# Sequence changes in a helical minibinder against a haloacid dehalogenase superfamily protein

The target was a haloacid dehalogenase superfamily protein from Bacillales, and the chain used may be one domain of it. The binder was a 94-residue helical minibinder.

Target sequence: MNVLWDFDGTIFDTYPSLVEGFVKVSQKDLDRIEVLKWLKLDSKTAFKHYGISEDQRGEFEKFHNHYSKQSSRPFDYIGDALASVDQNIIVTHRDKESTKYLLDQFHLAKYFKEIVSVEEDGFTRKPHVSSYEYVLKTHSIDLVVGDRELDLIPARQLKIKTVAFQNPNIEADFHIESYEDFIPTVLNQL

Starting binder sequence: SEEQEKQDEEFLEAKDDLLIAKYELSQEYADEIEEAGVTPKDLTEIFKEVIDAFIKAIDENPDEPILDVYDRYKDELKELLKELIKERIEEKLQ

Backbone model:
């Protein structure tokens, strides 16, 4: 069993630091669930929707740059999920150095055969299929796990089974809210 | 039924192609979307209008496979998607 993974919002819970920074600089009583929904689309759009000024954006960026390296953690049970399969590969819009740094901090790098940073490695952003096609030249992939439509659309184009993580409203073969369900809900149903 | 499952798969394939177009157009018009304050809800509503137009085309061609209908209308549906995004940008700036 060989699995292709997104990174942000899939392996590492990176959105809480963005949401908290957003709420903090806004100084408003915001619904964190709605803030997350906006940030998953585009942070600039989220700033406009909530009326966040140019000065407040500067404060957010300073807070986020300092805090996220210290606060981003892997999702619970992700290590067990990664250990349950033969090979794991990352395809992410995040830069390769930052991805490796976070993986090393939590001793997860050993589970990954390859890390593909889509734009850094010269591919068109997801949902364009090119980064997945690159992986398939040297690896067989049985499953793709991601938290957004853009992760899963290229997998469906390539006829690869899909898992939506913490996103019940997008089309996927499987939906899970926690990696404790990865083996019983996904792997045992393949 | 097997026929319904095939139709559902073909519809999903066409929908994915339109979703790719939505993401590409959202990137192309990212600065205008940001400036105008076009939201994820706005884009979802626009996409639903395009899907409704596709469903209408399917309903008007009941003897034709869904992907054959899509192949005939896909350029028109993608142009509709683009025009609806541009229209919403203009509305928000007014």

In its modeled complex, the starting design leaned on the target mainly through its first helix. Binder L12, D16, L19, I20 and Y23 faced a target surface formed by E149, I153 and R156, with P127 and E171 in nearby loops. D16 formed a salt bridge with target R156, and Y23 a hydrogen bond to target E149. Farther along, binder E34 packed against target K48, and P40, in the second helix, rested on target W38. Both the complexes and the binding effects described here were calculated, and no experiment has yet tested them.

Each round compared a variant with the parent sequence, the best design up to that point.

## 1. Round 1: I20H/I33M

I20, in the first helix, packed on target P127 and I153. I33, near the end of that helix, had no lasting contact with the target. Benchmarked against the parent sequence, the I20H/I33M variant was predicted to rank far lower for binding, so the parent was kept. The model did not settle on a reliable bound arrangement, leaving the new contacts unknown. Histidine is more polar than isoleucine and probably suited the nonpolar P127 and I153 less well, though the share of I33M is unknown.

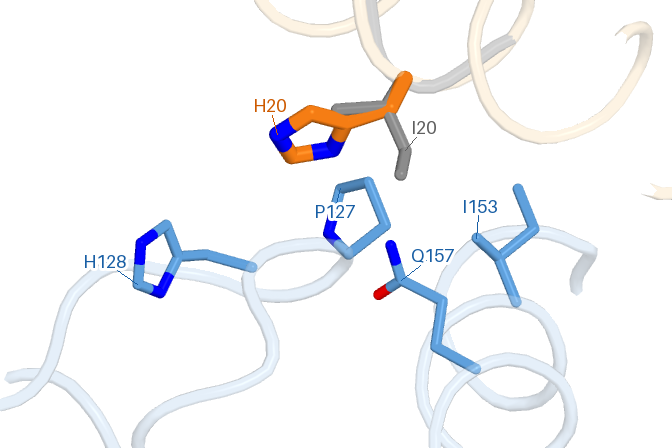
Binder I20H, with the old side chain gray, the new one orange and target residues P127, H128, I153 and Q157 blue, laid onto the earlier design's pose. Throughout, dashed lines are the polar contacts of just the one model drawn; the text follows the consensus of the predictions, so the two can differ.

## 2. Round 2: D16L/Q27W

D16, in the first helix, packed on target I153 and paired with the charge of target R156. Q27, farther along the helix, made only slight contact with target R125. The predicted outcome of D16L/Q27W was a strongly destabilized complex with the target, and the parent sequence stood. No dependable pose emerged from which to read new contacts. Leucine carries no charge and could not replace the salt bridge to R156, a likely part of the loss.

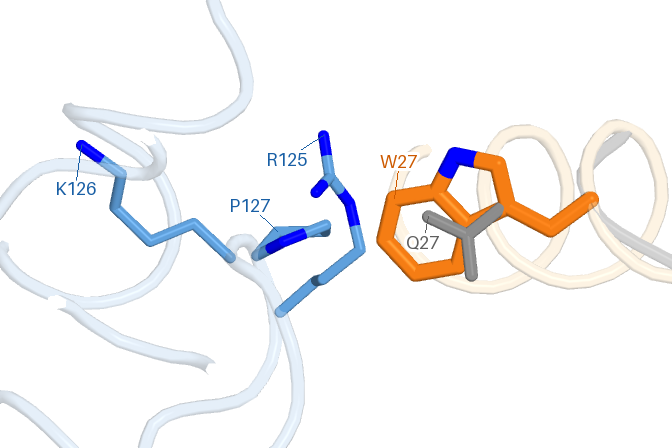
Binder Q27W near target residues R125, K126 and P127, laid onto the earlier design's pose.

## 3. Round 3: L12K/D16S

L12, toward the start of the first helix, packed on target R156 and E171. D16, one turn on, held its packing on I153 and its salt bridge with R156. With L12K/D16S assessed, the binder was predicted to underperform the parent sequence by a wide margin, and neither change was kept. The placement of the variant was too uncertain to assign contacts. Serine, being uncharged, could not have kept the salt bridge, but the effect of L12K was not separated from it.

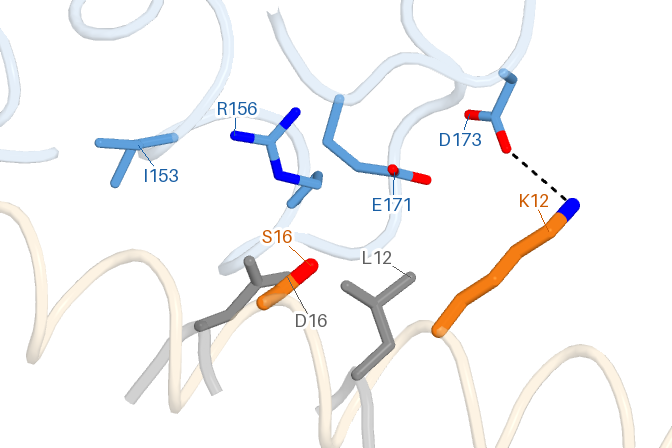
Binder L12K and D16S with target residues I153, R156, E171 and D173.

## 4. Round 4: D16N/P40M

D16 again supplied the salt bridge to target R156 and packing on I153, while P40, at the start of the second helix, packed on target W38. If D16N/P40M were made, binding to the target would probably be severely compromised, according to the prediction. The parent sequence was unchanged. The model again offered no trustworthy interface. Asparagine is close to aspartate in size but lacks its charge, which may have mattered here, although P40M changed at the same time.

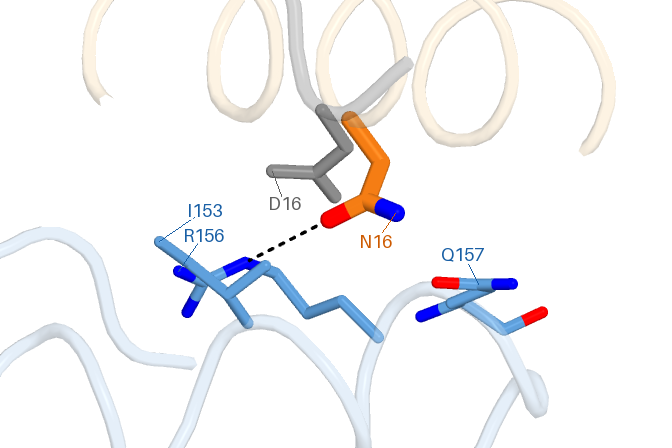
Binder D16N with target residues I153, R156 and Q157.

## 5. Round 5: S26I/P40I

S26, in the first helix, had no steady partner on the target. P40 packed on target W38. The model suggested that S26I/P40I enhances recognition of the target, a clear predicted gain, and both changes were carried into a new parent sequence. I26 now packed on target L41, and I40 reached K37, W38 and L41. The packing of binder E34 on target K48 was lost. Added nonpolar surface near W38 and L41 plausibly explains the gain, without showing which isoleucine contributed more.

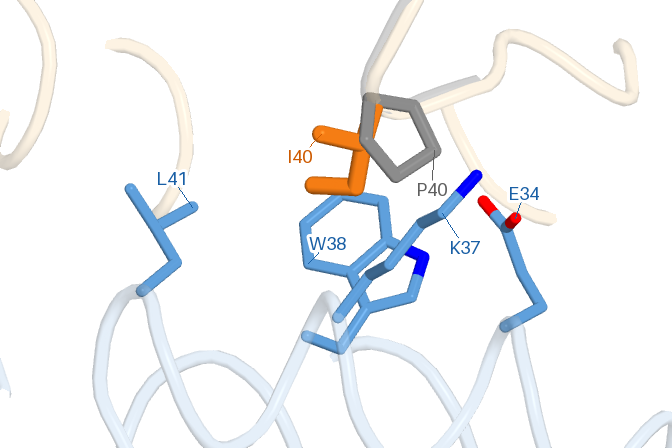
Binder P40I with target residues E34, K37, W38 and L41, the old binder laid onto the new pose.

## 6. Round 6: Y23K/I33W

In the new parent, Y23 packed on target L41, E149 and L150 and hydrogen-bonded to E149. I33 packed on target W38. Benchmarked against the parent sequence, the Y23K/I33W variant was predicted to rank much lower for binding, and the parent was retained. Its bound position could not be modeled with confidence. Lysine is a poorer match than an aromatic ring for nonpolar L41 and L150, a probable factor, with the role of I33W unresolved.

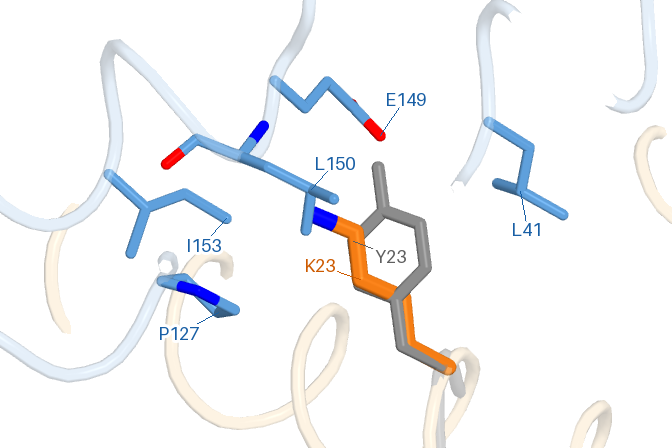
Binder Y23K with target residues L41, P127, E149, L150 and I153, laid onto the earlier design's pose.

## 7. Round 7: Q27N/L43N

Q27 made slight contact with target T45 and K48. L43, in the second helix, packed on target W38. The predicted outcome of Q27N/L43N was a less stable complex with the target, so the parent sequence remained. N27 packed on and hydrogen-bonded to target K48, whereas N43 kept only a faint contact with W38. The exchange of nonpolar leucine for polar asparagine beside W38 probably cost more than the new K48 contacts returned.

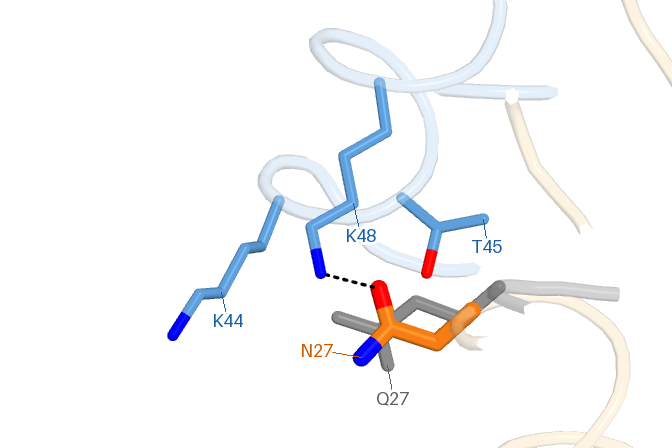
Binder Q27N with target residues K44, T45 and K48.

## 8. Round 8: D16I/L19Y

D16 held its salt bridge with target R156 and packed on I153. L19, on the same helix, packed on target E149 and I153. With D16I/L19Y assessed, the binder was predicted to underperform the parent sequence heavily, and it was not adopted. No clear interface could be read for either new residue. Isoleucine could not preserve the charge pairing with R156, while the effect of L19Y remained hidden behind that change.

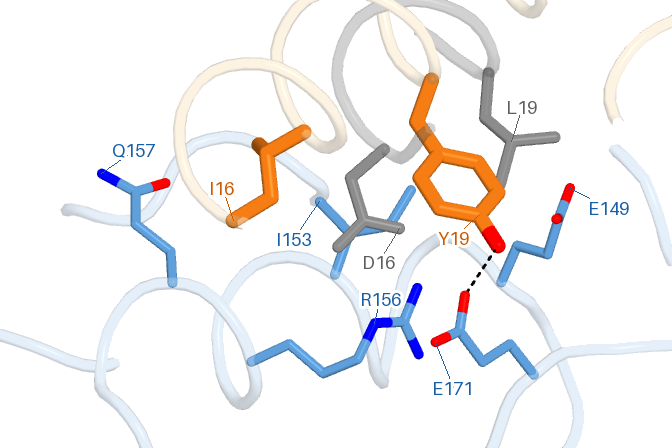
Binder D16I and L19Y with target residues E149, I153, R156, Q157 and E171.

## 9. Round 9: D31E/I40A

D31, late in the first helix, made only marginal contact with target K48. I40 packed on target K37, W38 and L41. If D31E/I40A were made, binding to the target would probably be compromised, by the model's estimate, and the parent sequence was kept. E31 had no steady contact. The backbone of A40 hydrogen-bonded to target E34, but the side-chain packing was gone. Alanine is probably too small to fill the place of isoleucine here.

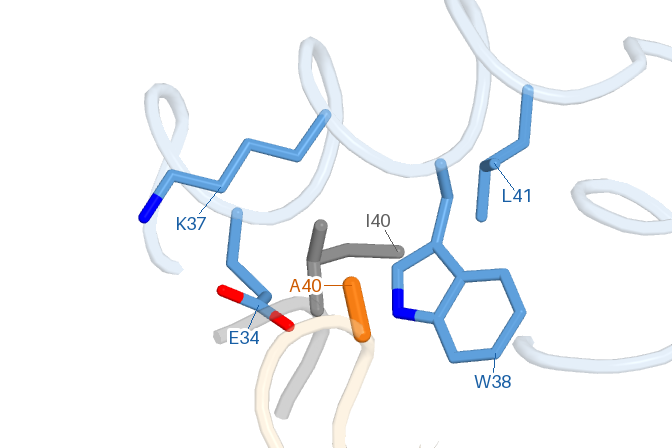
Binder I40A with target residues E34, K37, W38 and L41.

## 10. Round 10: D16K/I26Y

D16 retained its salt bridge with target R156 and its packing on I153, and I26 packed on target L41. The model suggested that D16K/I26Y severely hinders recognition of the target, and the parent sequence was unchanged. The predicted placement was too unsure to describe new contacts. Lysine carries the same sign of charge as R156, so repulsion is a likely contributor. I26Y could not be judged alone.

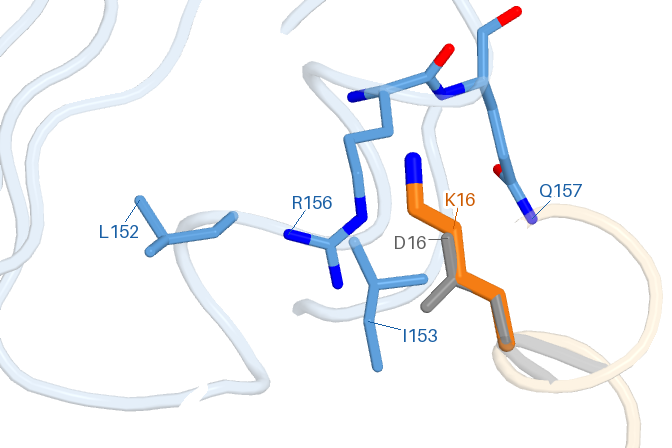
Binder D16K with target residues L152, I153, R156 and Q157, laid onto the earlier design's pose.

## 11. Round 11: D16E/E34I

D16 made the same contacts with target I153 and R156. E34, near the end of the first helix, packed on target H49. Benchmarked against the parent sequence, the D16E/E34I variant was predicted to rank far lower for binding, and neither change was carried forward. The model gave no firm view of the new side chains. Glutamate keeps the negative charge, so charge loss at position 16 cannot explain this result; its greater length or the loss of E34 might.

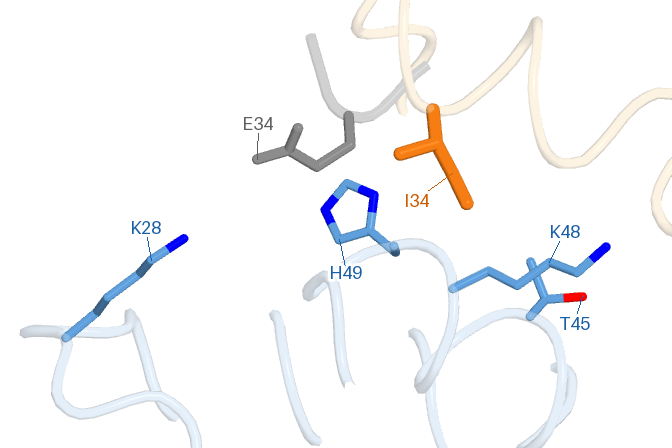
Binder E34I with target residues K28, T45, K48 and H49.

## 12. Round 12: Y23F/D31R

Y23 packed on target L41, E149 and L150, with a hydrogen bond to E149, and D31 made marginal contact with target K48. The predicted outcome of Y23F/D31R was a clearly more stable complex with the target, and both changes entered the parent sequence. F23 packed on L41, P127, L150 and I153, without the hydrogen bond. The R31 side chain hydrogen-bonded to the backbone of target H49 and packed on G51. The backbones of binder Q27 and A30 also gained hydrogen bonds, to target K48 and H49 respectively, and A30 packed on H49. Phenylalanine's less polar ring suits its mostly nonpolar neighbors, but R31 may have contributed as much.

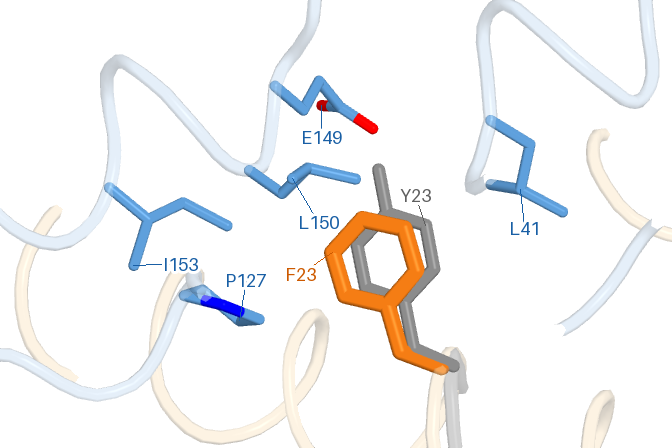
Binder Y23F with target residues L41, P127, E149, L150 and I153.

## 13. Round 13: A30F/T39K

A30 packed on target K48 and H49, and its backbone hydrogen-bonded to H49. T39, in the loop between the first two helices, lightly touched target E34. With A30F/T39K assessed, the binder was predicted to underperform the parent sequence by a large margin, and the parent stood. F30 packed only on K48, while K39 packed on E34 and binder I40 gained contact with L41. Elsewhere the binder lost the K22 salt bridge with E149, F23 packing on L150 and the Q27 backbone hydrogen bond to K48. Phenylalanine is much bulkier than alanine and may have disturbed the close fit.

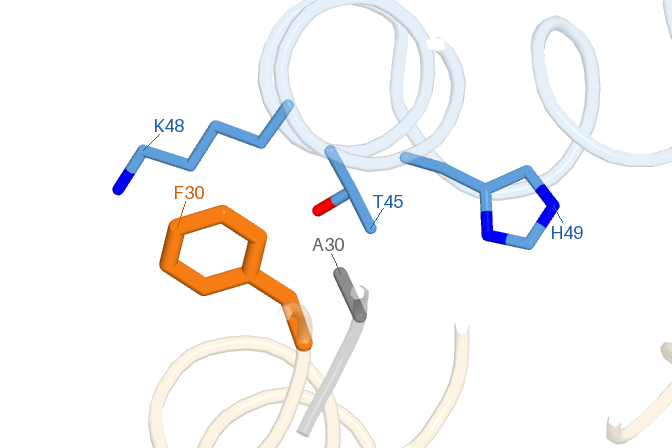
Binder A30F with target residues T45, K48 and H49.

## 14. Round 14: L19F/D71N

L19 packed on target E149 and I153. D71, in the third helix, had no steady target contact. If L19F/D71N were made, binding to the target would probably be improved, a plain gain by prediction, and both changes joined the parent sequence. F19 kept the same two partners and N71 still had none. Binder K15 gained a salt bridge with target E171, and Q27 packed on and hydrogen-bonded to T45. I20 lost its packing on I153, and K22 its salt bridge with E149. Phenylalanine's larger nonpolar surface may have helped, but the contacts do not settle the cause.

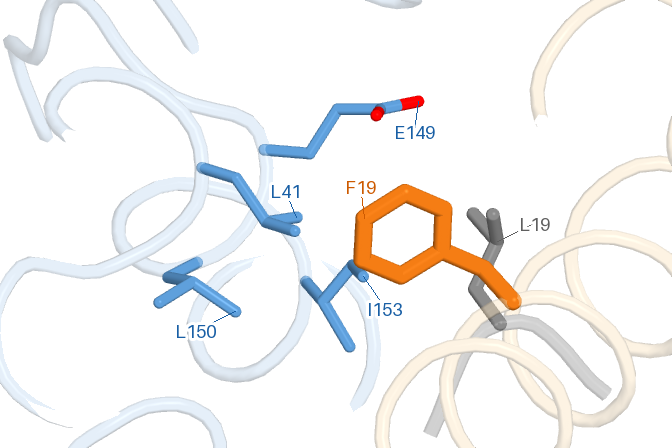
Binder L19F with target residues L41, E149, L150 and I153.

## 15. Round 15: F23W/E34K

F23 packed on target L41, D42 and L150, and E34 on target H49 and Y50. The model suggested that F23W/E34K hinders recognition of the target, a plain predicted loss, so the parent sequence was retained. W23 kept its partners and added P127, while K34 touched H49 but not Y50. Binder I20 regained packing on I153, but Q27 lost its hydrogen bond to T45 and I33 its packing on H49. The thinner contacts around H49 and Y50 may account for the drop, since W23 itself lost none.

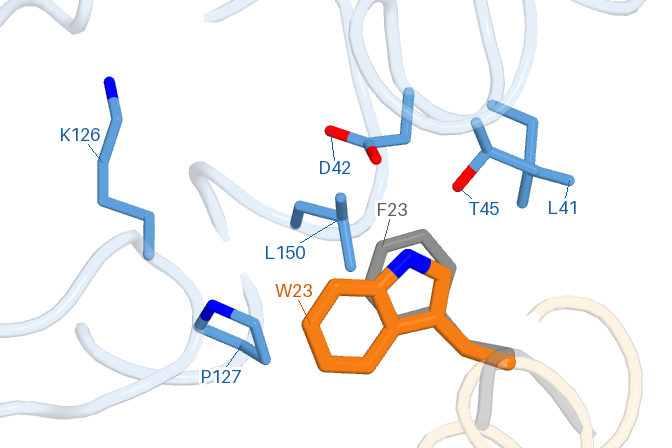
Binder F23W with target residues L41, D42, T45, K126, P127 and L150.

## 16. Round 16: K15Y/I33R

K15, early in the first helix, formed a salt bridge with target E171. I33 packed on target W38 and H49. Benchmarked against the parent sequence, the K15Y/I33R variant was predicted to rank far lower for binding, and the parent was kept. No credible pose was available for the new residues. Tyrosine could not maintain the charge pairing with E171, though I33R may have been equally costly.

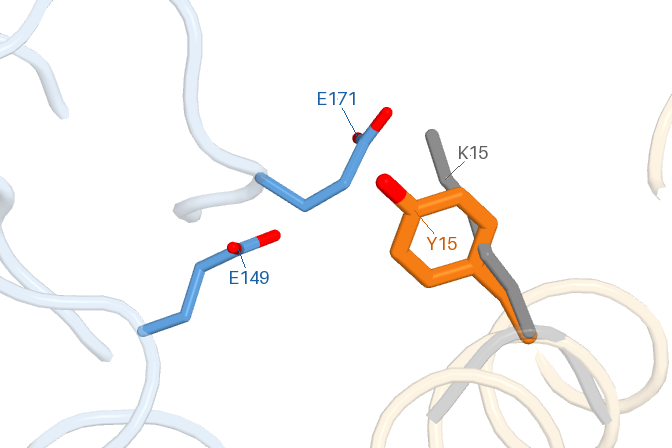
Binder K15Y with target residues E149 and E171, laid onto the earlier design's pose.

## 17. The resulting design

The best-ranked sequence was the parent established in round 14. It carried S26I, P40I, Y23F, D31R, L19F and D71N, and was predicted to bind far better than the starting design.

Final binder sequence: SEEQEKQDEEFLEAKDDLFIAKFELIQEYAREIEEAGVTIKDLTEIFKEVIDAFIKAIDENPDEPILDVYNRYKDELKELLKELIKERIEEKLQ

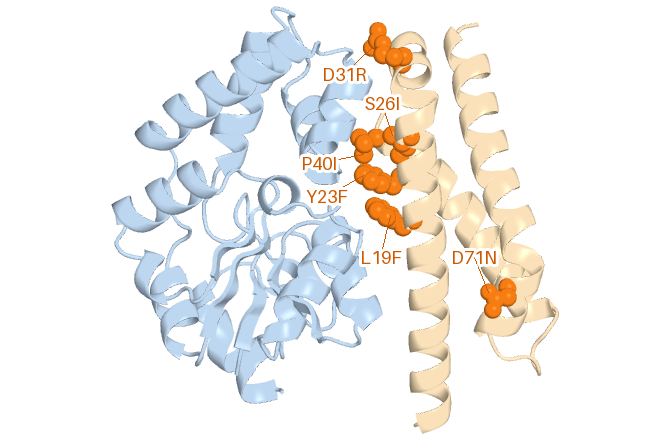
The whole final complex, with the target pale blue, the binder pale orange and the side chains that differ from the start as orange spheres.

## 18. What this target wants from a binder

Every round joined two changes, so these lessons describe what the predictions favor, not the proven effect of any single residue.

At target I153 and R156, the predictions favor aspartate at binder position 16. Six replacements, including glutamate, each accompanied a large predicted loss. Nearby, leucine at 12 and isoleucine at 20 supply nonpolar packing, and lysine at 15 can pair with target E171. Position 19 favors a nonpolar side chain: leucine served, and phenylalanine came with a gain.

Around target L41 and L150, position 23 favors an aromatic residue, with phenylalanine in the best design. Lysine there accompanied a large loss, while the tryptophan result was clouded by E34K.

Target W38 calls for nonpolar side chains at binder positions 26, 33, 40 and 43. Isoleucine at 40 looked better than alanine, and leucine at 43 better than asparagine, subject to their companion changes. Size also has limits: methionine, tryptophan and arginine at 33 all appeared in poorly ranked variants.

Near target K48, H49 and G51, the favored pattern is a small alanine at 30, arginine at 31, glutamine at 27 and glutamate at 34. The main things to avoid are losing the aspartate at 16, placing polar or charged groups against nonpolar patches, and forcing bulk into position 30. D71N made no target contact, so its value remains open.